Q: Which surface of the target does the binder cover?

A: The target is a DUF4376 domain-containing protein from Gammaproteobacteria. The minibinder lays two helices across a patch made mostly of loops and strands, where acidic side chains are mixed with aromatic and aliphatic ones. All structures and outcomes here are computed predictions, not laboratory measurements.

Q: The target sequence is: MTATFSDIESAVEFVSSGDGMSEAYVDIQTGAIFYVDDVVEEEVPEDLYENSRYISLPGKYDLGLDKNTAIQFVAENLPAQLELAYEIFSKKGAYRRFKDFLNASDKLEAWYSYEERALRDAIIEWCQENNVPFSEAV

The 63-residue starting binder is: GRRLRIRIAEDNLVAFQERHAELQRELAAAGGRSPELKAMIEKMARRIERQKERIAFLRRELQ

In silico complex, binder last:
């Protein structure tokens, strides 16, 4: 049995939300996913860290989906506003102001679609490079 | 792939070590009397050791 793409995507989101404290491992032989964080004591295989069947899943930042993704979106879709995007990301609270800017430019929905596609594509590529099978029941 | 997985594991190890030190400071601030903080410290110590083992395993796979 293999993991579904949806399960892998959810695990990537789990890892992404943990500030480096959240881990997820996929067993490529069964498709089971094991979660580790600093709050819940979940049972994991004793050989989780010493067996190649268990592959640690990346977070969004490990896949390069960070402010550079937002800058690239602006470069492609609002190139005249690129300096403003750099200014937005130079200060705290950047993503809130970024979304306000995109909304004012009628690009907020395009950004959400872009972000979702970028994440999906990065996960697919990562799985291929690391021999993690998944089912298309996405 | 394997180089990225090693880098991710090393970044996680640093984060775990930082969190472990923070928890120890919180326990000291609480006068050493928090079973919850003690349990969290012990769990983080186990995660640190396991992460070191994973890094060693991944490095052997590179070679």
């Amino acid at each position: 049995m293999t993991a579904t793409f949806s399960d892998i995507e959810s695990a990537v989101e789990f890892v992404s939300s943990g500030d480096g404290m959240s881990e997820a491992y996929v067993d490529i032989q069964t498709g089971a996913i094991f979660y580790v964080d600093d709050v819940v004591e979940e049972e994991v295989p004793e050989d989780l860290y010493e067996n190649s069947r268990y592959i640690s899943l990346p977070g969004k930042y490990d896949l390069g989906l960070d402010k550079n993704t937002a800058i690239q979106f602006v470069a492609e879709n609002l190139p005249a506003q690129l300096e403003l995007a750099y200014e937005i990301f130079s200060k705290k609270g950047a993503y809130r102001r970024f979304k306000d800017f995109l909304n004012a430019s009628d690009k907020l929905e395009a950004w959400y679609s872009y972000e979702e596609r970028a994440l999906r594509d990065a996960i697919i590529e990562w799985c291929q490079e690391n021999n993690v099978p998944f089912s298309e029941a996405v | 792939g394997r180089r990225l997985r090693i880098r991710i594991a090393e970044d996680n190890l640093v984060a775990f070590q930082e969190r472990h030190a923070e928890l120890q400071r919180e326990l000291a601030a609480a006068g050493g009397r928090s079973p919850e903080l003690k349990a969290m410290i012990e769990k983080m110590a186990r995660r640190i050791e396991r992460q070191k083992e994973r890094i060693a395993f991944l490095r052997r796979e590179l070679q």

Each step is compared with the parent, the best design so far. What does Arg47Lys do in the binder's second helix?

A: Arg47 forms a salt bridge with target Glu23, hydrogen-bonds to the backbone of Met21 and rests against Val36 and Asp37. With lysine, predicted affinity is lower, and no reliable pose emerges. Lysine keeps the charge, so arginine's reach and branched hydrogen-bonding head probably matter too.

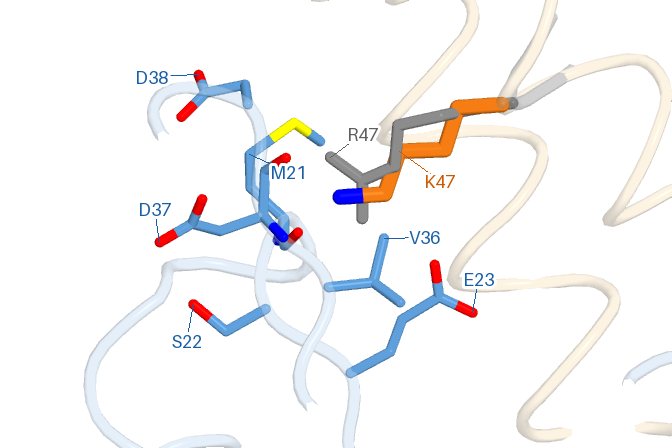
Arg47Lys is overlaid on the parent's pose, with the old side chain gray, the new one orange and target residues, including Met21 and Glu23, blue. Here and below, any dashes link polar atoms that lie close in one sampled model; only those that persist from model to model count as bonds in the text.

Q: What about Arg47Leu?

A: This replaces the same link to target Met21 and Glu23. The calculation disfavors it and leaves the binder's placement uncertain. Leucine offers packing, but presumably cannot make up for the missing polar bonds.

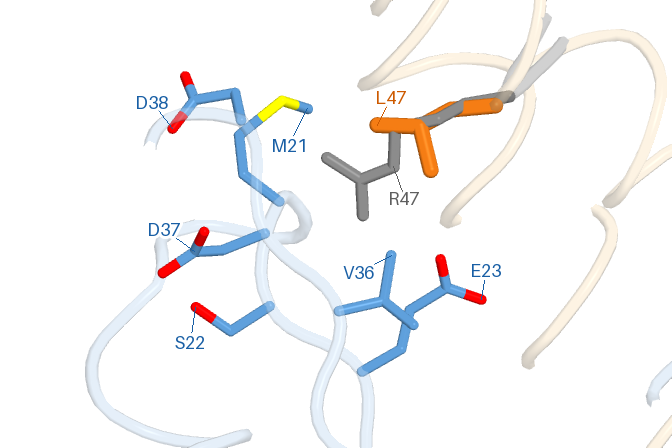
Arg47Leu is overlaid on the parent's pose near target Met21, Glu23 and Val36.

Q: And Arg50Pro, a turn further along?

A: Binder Arg50 lies against target Tyr49. The variant underperforms in silico, with no dependable pose. Proline lacks a backbone amide hydrogen and may distort the helix, besides removing a positive charge.

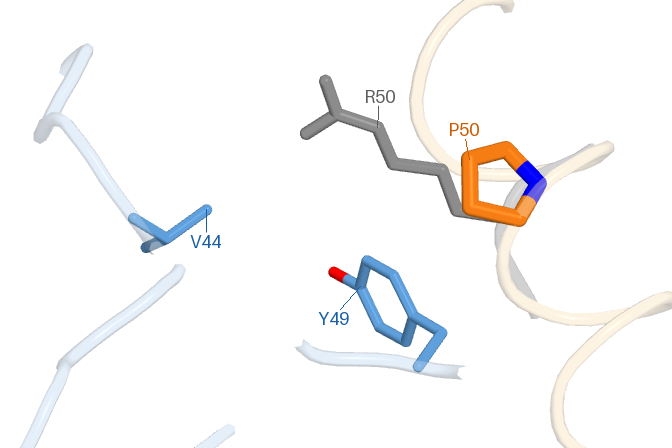
Arg50Pro is shown on the parent's pose beside target Val44 and Tyr49.

Q: How does Ile8Tyr fare in the first helix?

A: Binder Ile8 touches Asp62 in a target helix. The modelled interface deteriorates. The new contacts are unresolved, though a large aromatic ring may fit poorly where a compact side chain sits.

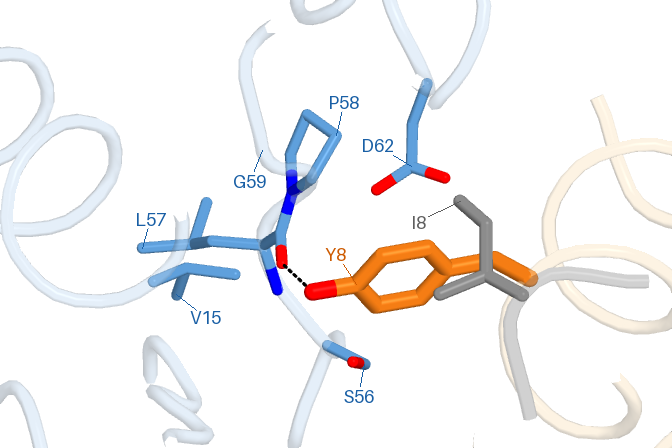
Ile8Tyr appears with target Pro58, Gly59 and Asp62.

Q: What happens with Arg50Asn?

A: The arginine resting on target Tyr49 gives way to a short, neutral amide. Predicted affinity is lower, and the binder has no settled position. Losing positive charge near an acidic surface may be costly for this parent.

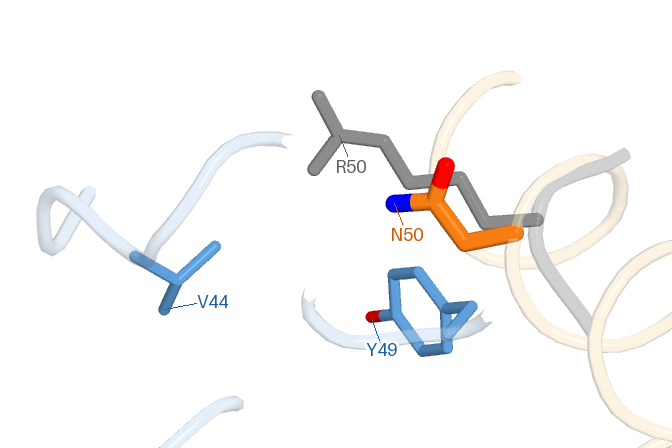
Arg50Asn is laid onto the parent's pose next to target Val44 and Tyr49.

Q: And Arg50Ser?

A: The contact with target Tyr49 is again at stake. Serine is disfavored by the calculation and yields no trustworthy pose. Like proline and asparagine, it removes both length and charge, and either loss could be responsible.

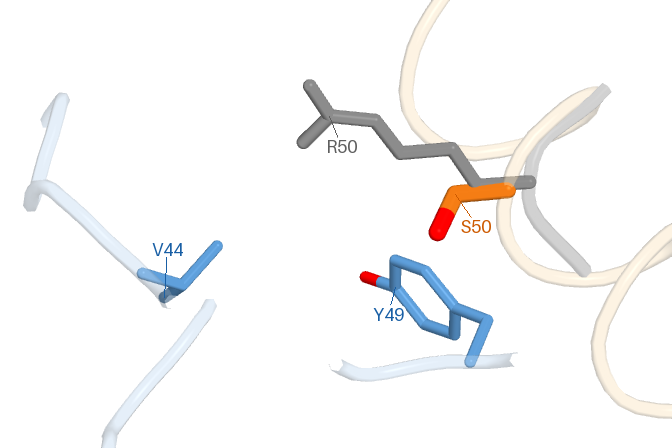
Target Val44 and Tyr49 accompany Arg50Ser, placed on the parent's pose.

Q: What does Arg47Tyr give?

A: A ring replaces the arginine bonded to target Met21 and Glu23. It underperforms in silico, and its contacts cannot be assigned. Tyrosine can donate a hydrogen bond, but a rigid, neutral side chain seems a poor match for this acidic site.

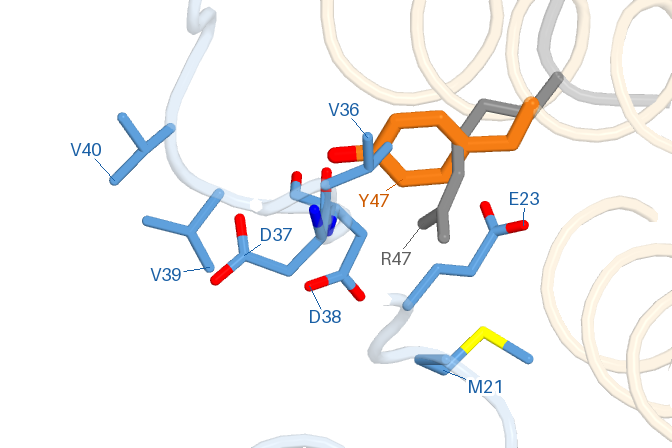
Arg47Tyr is superimposed on the parent's pose among target Glu23, Asp37 and Asp38.

Q: How about Arg47Ser?

A: Along with its polar bonds, binder Arg47 supplies packing against target Val36 and Asp37. With serine the modelled interface deteriorates, leaving no clear arrangement. It is probably too short to do either job.

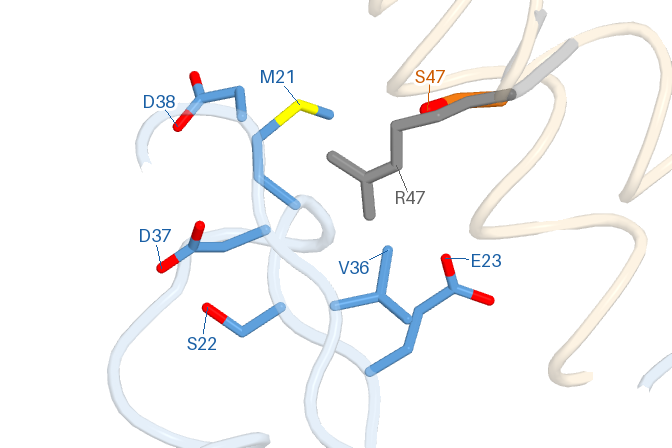
Arg47Ser is drawn on the parent's pose with target Glu23, Val36 and Asp37.

Q: What about Glu61Thr, near the binder's C-terminus?

A: Glu61 only grazes target Ser52. The mutation is disfavored by the calculation, and the pose is uncertain. So faint a contact does not explain the result, although threonine's weaker preference for helices might contribute.

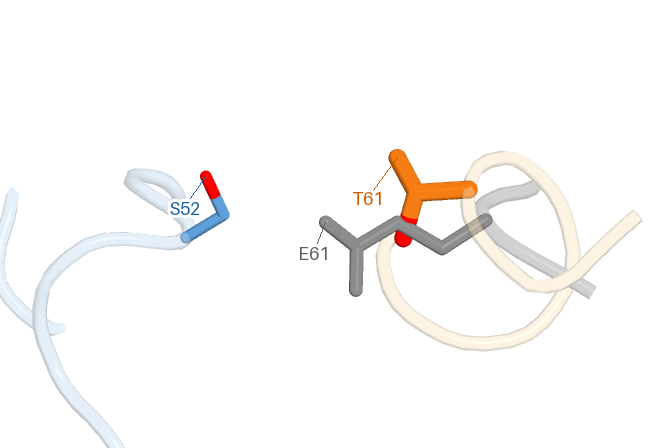
Glu61Thr is shown beside target Ser52.

Q: And Arg19Ser, in the first helix?

A: Binder Arg19 leans on target Met21 and forms a salt bridge with Asp38. Predicted affinity is lower, so the starting design remains the parent. No reliable pose is available, but serine would be expected to give up both interactions.

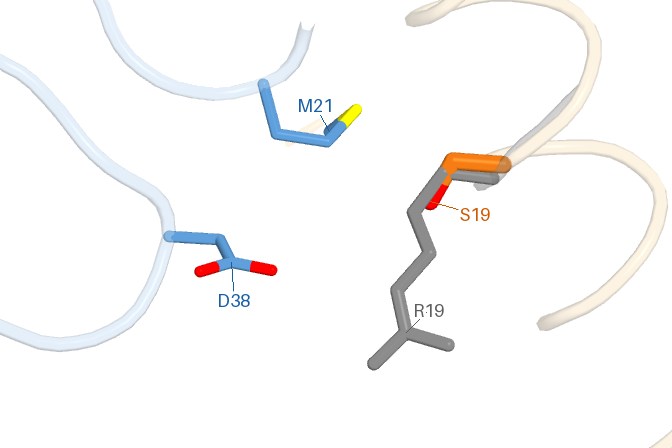
Arg19Ser appears with target Met21 and Asp38.

Q: What does Glu53Arg do?

A: Binder Glu53, in the second helix, sits close to another negative charge, Glu50 in a target loop. Predicted affinity is far higher with arginine, and this variant becomes the parent. Arg53 lies against Glu50 and forms a salt bridge with it, while binder Ile8 gains contact with target Pro58. Turning repulsion into attraction is the likely reason for so large a change.

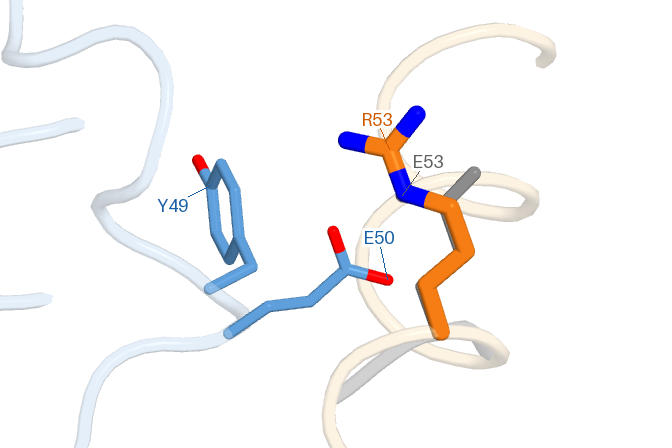
Glu53Arg is shown with target Tyr49 and Glu50.

Q: On that parent, what follows from Phe16Trp?

A: Binder Phe16, in the first helix, covers target Met21 and Glu23. The modelled interface deteriorates sharply, and the binder cannot be placed with confidence. Tryptophan is also aromatic, but its larger ring system may not fit the space.

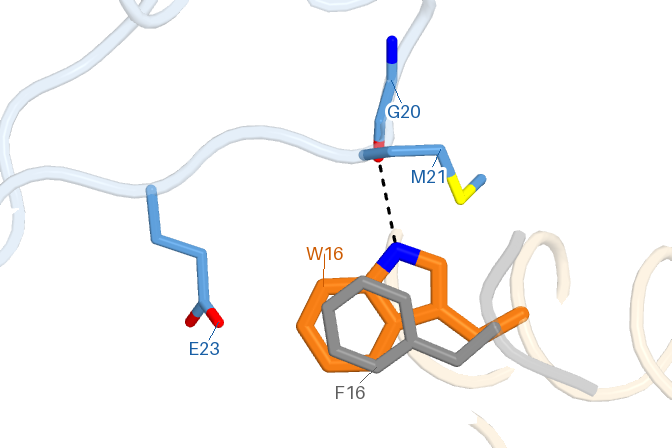
Phe16Trp is drawn near target Gly20, Met21 and Glu23.

Q: What about Gln51Tyr, in the second helix?

A: In this parent, Gln51 just brushes target Glu23, Tyr25 and Tyr49. The calculation strongly disfavors tyrosine and gives no dependable pose. Crowding is a plausible cause, since light contact need not mean there is room for a ring.

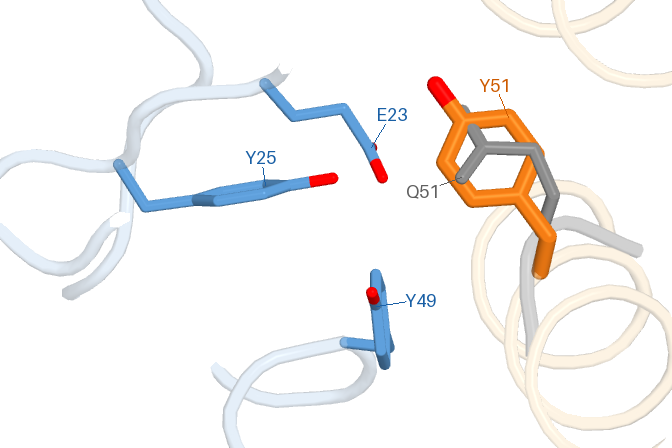
Gln51Tyr appears among target Glu23, Tyr25 and Tyr49.

Q: How does Arg53Tyr compare with the parent?

A: Binder Arg53 provides packing and a salt bridge at target Glu50. Tyrosine underperforms in silico by a wide margin, with its placement unresolved. It cannot pair charges, and its stiff ring may also pack less readily than a flexible chain.

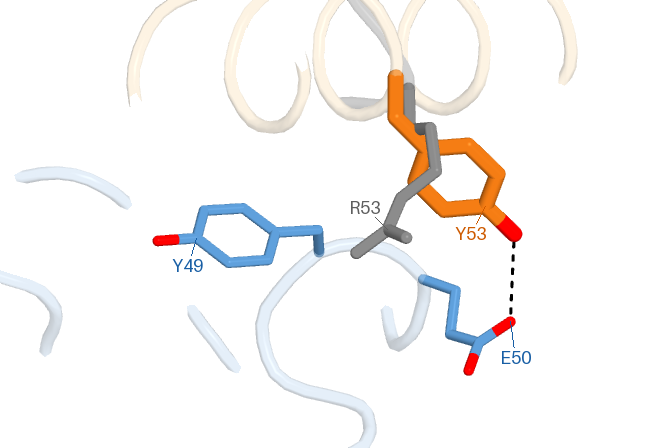
Arg53Tyr is shown next to target Tyr49 and Glu50.

Q: And Arg47Gln?

A: Here binder Arg47 bonds to target Glu23 and the Met21 backbone, and touches Asp37. Predicted affinity is much lower, and no convincing pose appears. Glutamine offers hydrogen bonds without charge; together with the lysine result, this suggests that the site needs arginine's charge and shape at once.

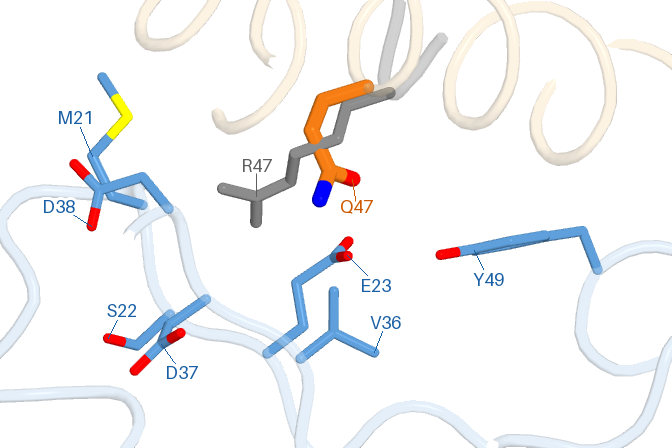
Arg47Gln is drawn with target Met21, Glu23, Asp37 and Asp38.

Q: What happens with Arg53Met?

A: A flexible, neutral chain replaces the arginine paired with target Glu50. It is disfavored by the calculation, so Arg53 stays. Methionine still rests against Glu50 but makes no salt bridge, which suggests that packing supplies only part of arginine's benefit.

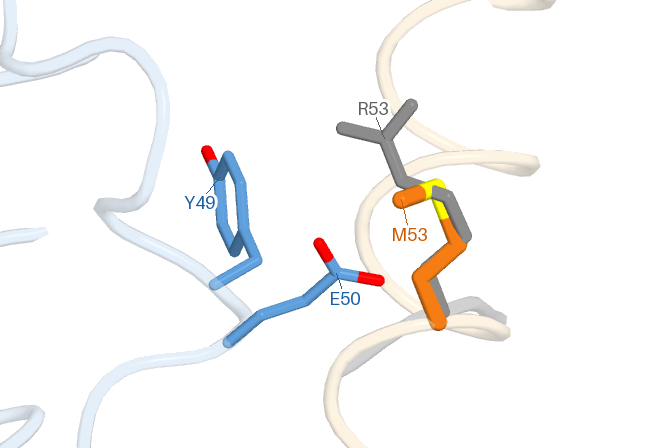
Target Tyr49 and Glu50 are shown with Arg53Met.

Q: What does Arg50Asn do in the current parent?

A: Binder Arg50 now hydrogen-bonds to target Tyr49 as well as lying against it. The variant outperforms in silico and becomes the parent, carrying both Arg53 and Asn50. Asparagine keeps the packing without that hydrogen bond. Elsewhere, binder Lys43 gains a salt bridge to target Glu41 and binder Gln51 a hydrogen bond to target Glu23, while binder Ala15 loses contact with target Gly20.

The same mutation lowers predicted affinity in the starting design, so its effect depends on position 53. Perhaps Arg53 makes the charge at 50 dispensable, and a smaller residue then lets the helix settle differently.

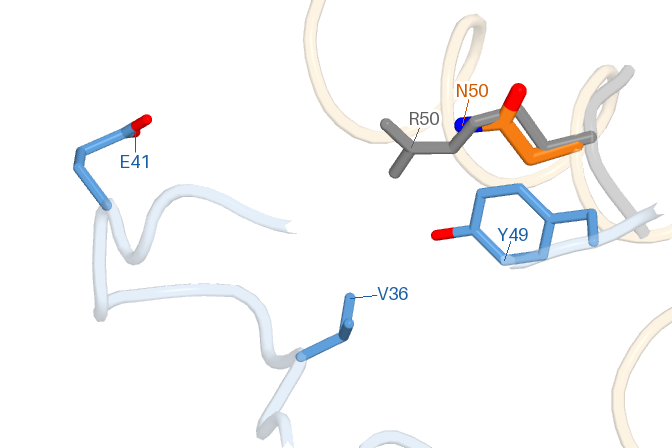
Arg50Asn appears with target Val36, Glu41 and Tyr49.

Q: What about Phe16Thr?

A: This removes the binder's ring from target Met21 and Glu23. The modelled interface deteriorates, and Phe16 is kept. Threonine hardly reaches Met21. Binder Asn12, Ala15 and Met44 pick up contacts with target Glu23, Gly20 and Asp38, respectively, but these apparently do not compensate for the ring.

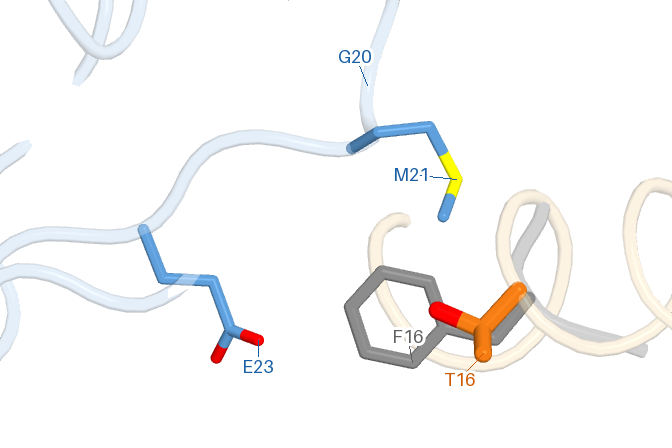
Phe16Thr is shown beside target Gly20, Met21 and Glu23.

Q: And Arg2Leu?

A: Arg2, at the start of the binder's first helix, has no lasting contact with the target. Predicted affinity is essentially unchanged, and the mutation is not carried forward. Leucine makes no persistent contact either, which probably explains the indifference.

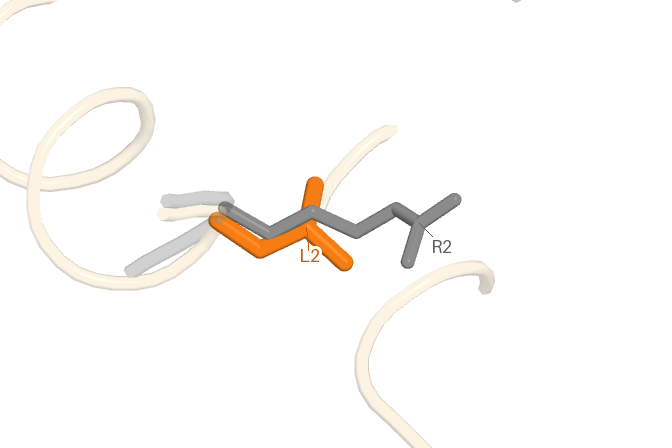
Arg2Leu is shown with no target residue near enough to draw.

Q: Which design comes out best overall?

A: The one carrying Glu53Arg and Arg50Asn, whose predicted affinity is far higher than the starting design's and whose interface is modelled with confidence.

Its sequence is: GRRLRIRIAEDNLVAFQERHAELQRELAAAGGRSPELKAMIEKMARRIENQKRRIAFLRRELQ

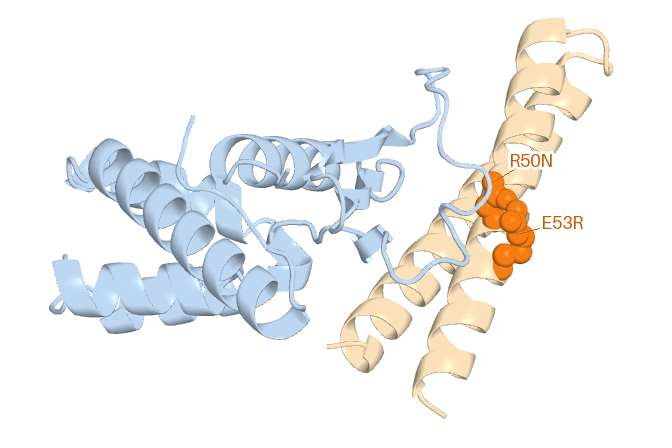
The whole complex has the target in pale blue and the binder in pale orange, with the Asn50 and Arg53 side chains as orange spheres.

Q: What does this target want from a binder?

A: The predictions favor long, positive side chains placed against its acidic residues. Binder Arg47 pairs with target Glu23 and Asp38 in the final model and hydrogen-bonds to the Met21 backbone; every replacement tried, even lysine, is disfavored. Binder Arg53 pairs with target Glu50. Binder Lys43 reaches target Glu41 and the backbone of the adjoining loop, though no mutation tests it.

Around these charges, the predictions favor packing of the appropriate size. Binder Phe16 suits target Met21 and Glu23 better than the larger or smaller residue tried, binder Ile8 fits against target Pro58 and Asp62, and binder Arg19 rests on target Met21. Amides serve at binder position 51, where glutamine bonds to target Glu23, and at 50, where asparagine meets target Tyr49 and is preferred only with Arg53 present. Binder Arg5, Arg54 and Phe57 extend the interface over target Trp126, Tyr25 and Asn51, respectively, but their preferences are untested.

The calculations argue against a negative charge facing target Glu50, neutral replacements at binder positions 47 and 53, bulkier rings at 8, 16 and 51, serine at 19, threonine at 61 and proline at 50. They also show that a mutation disfavored in one parent can be favored once a neighboring charge changes.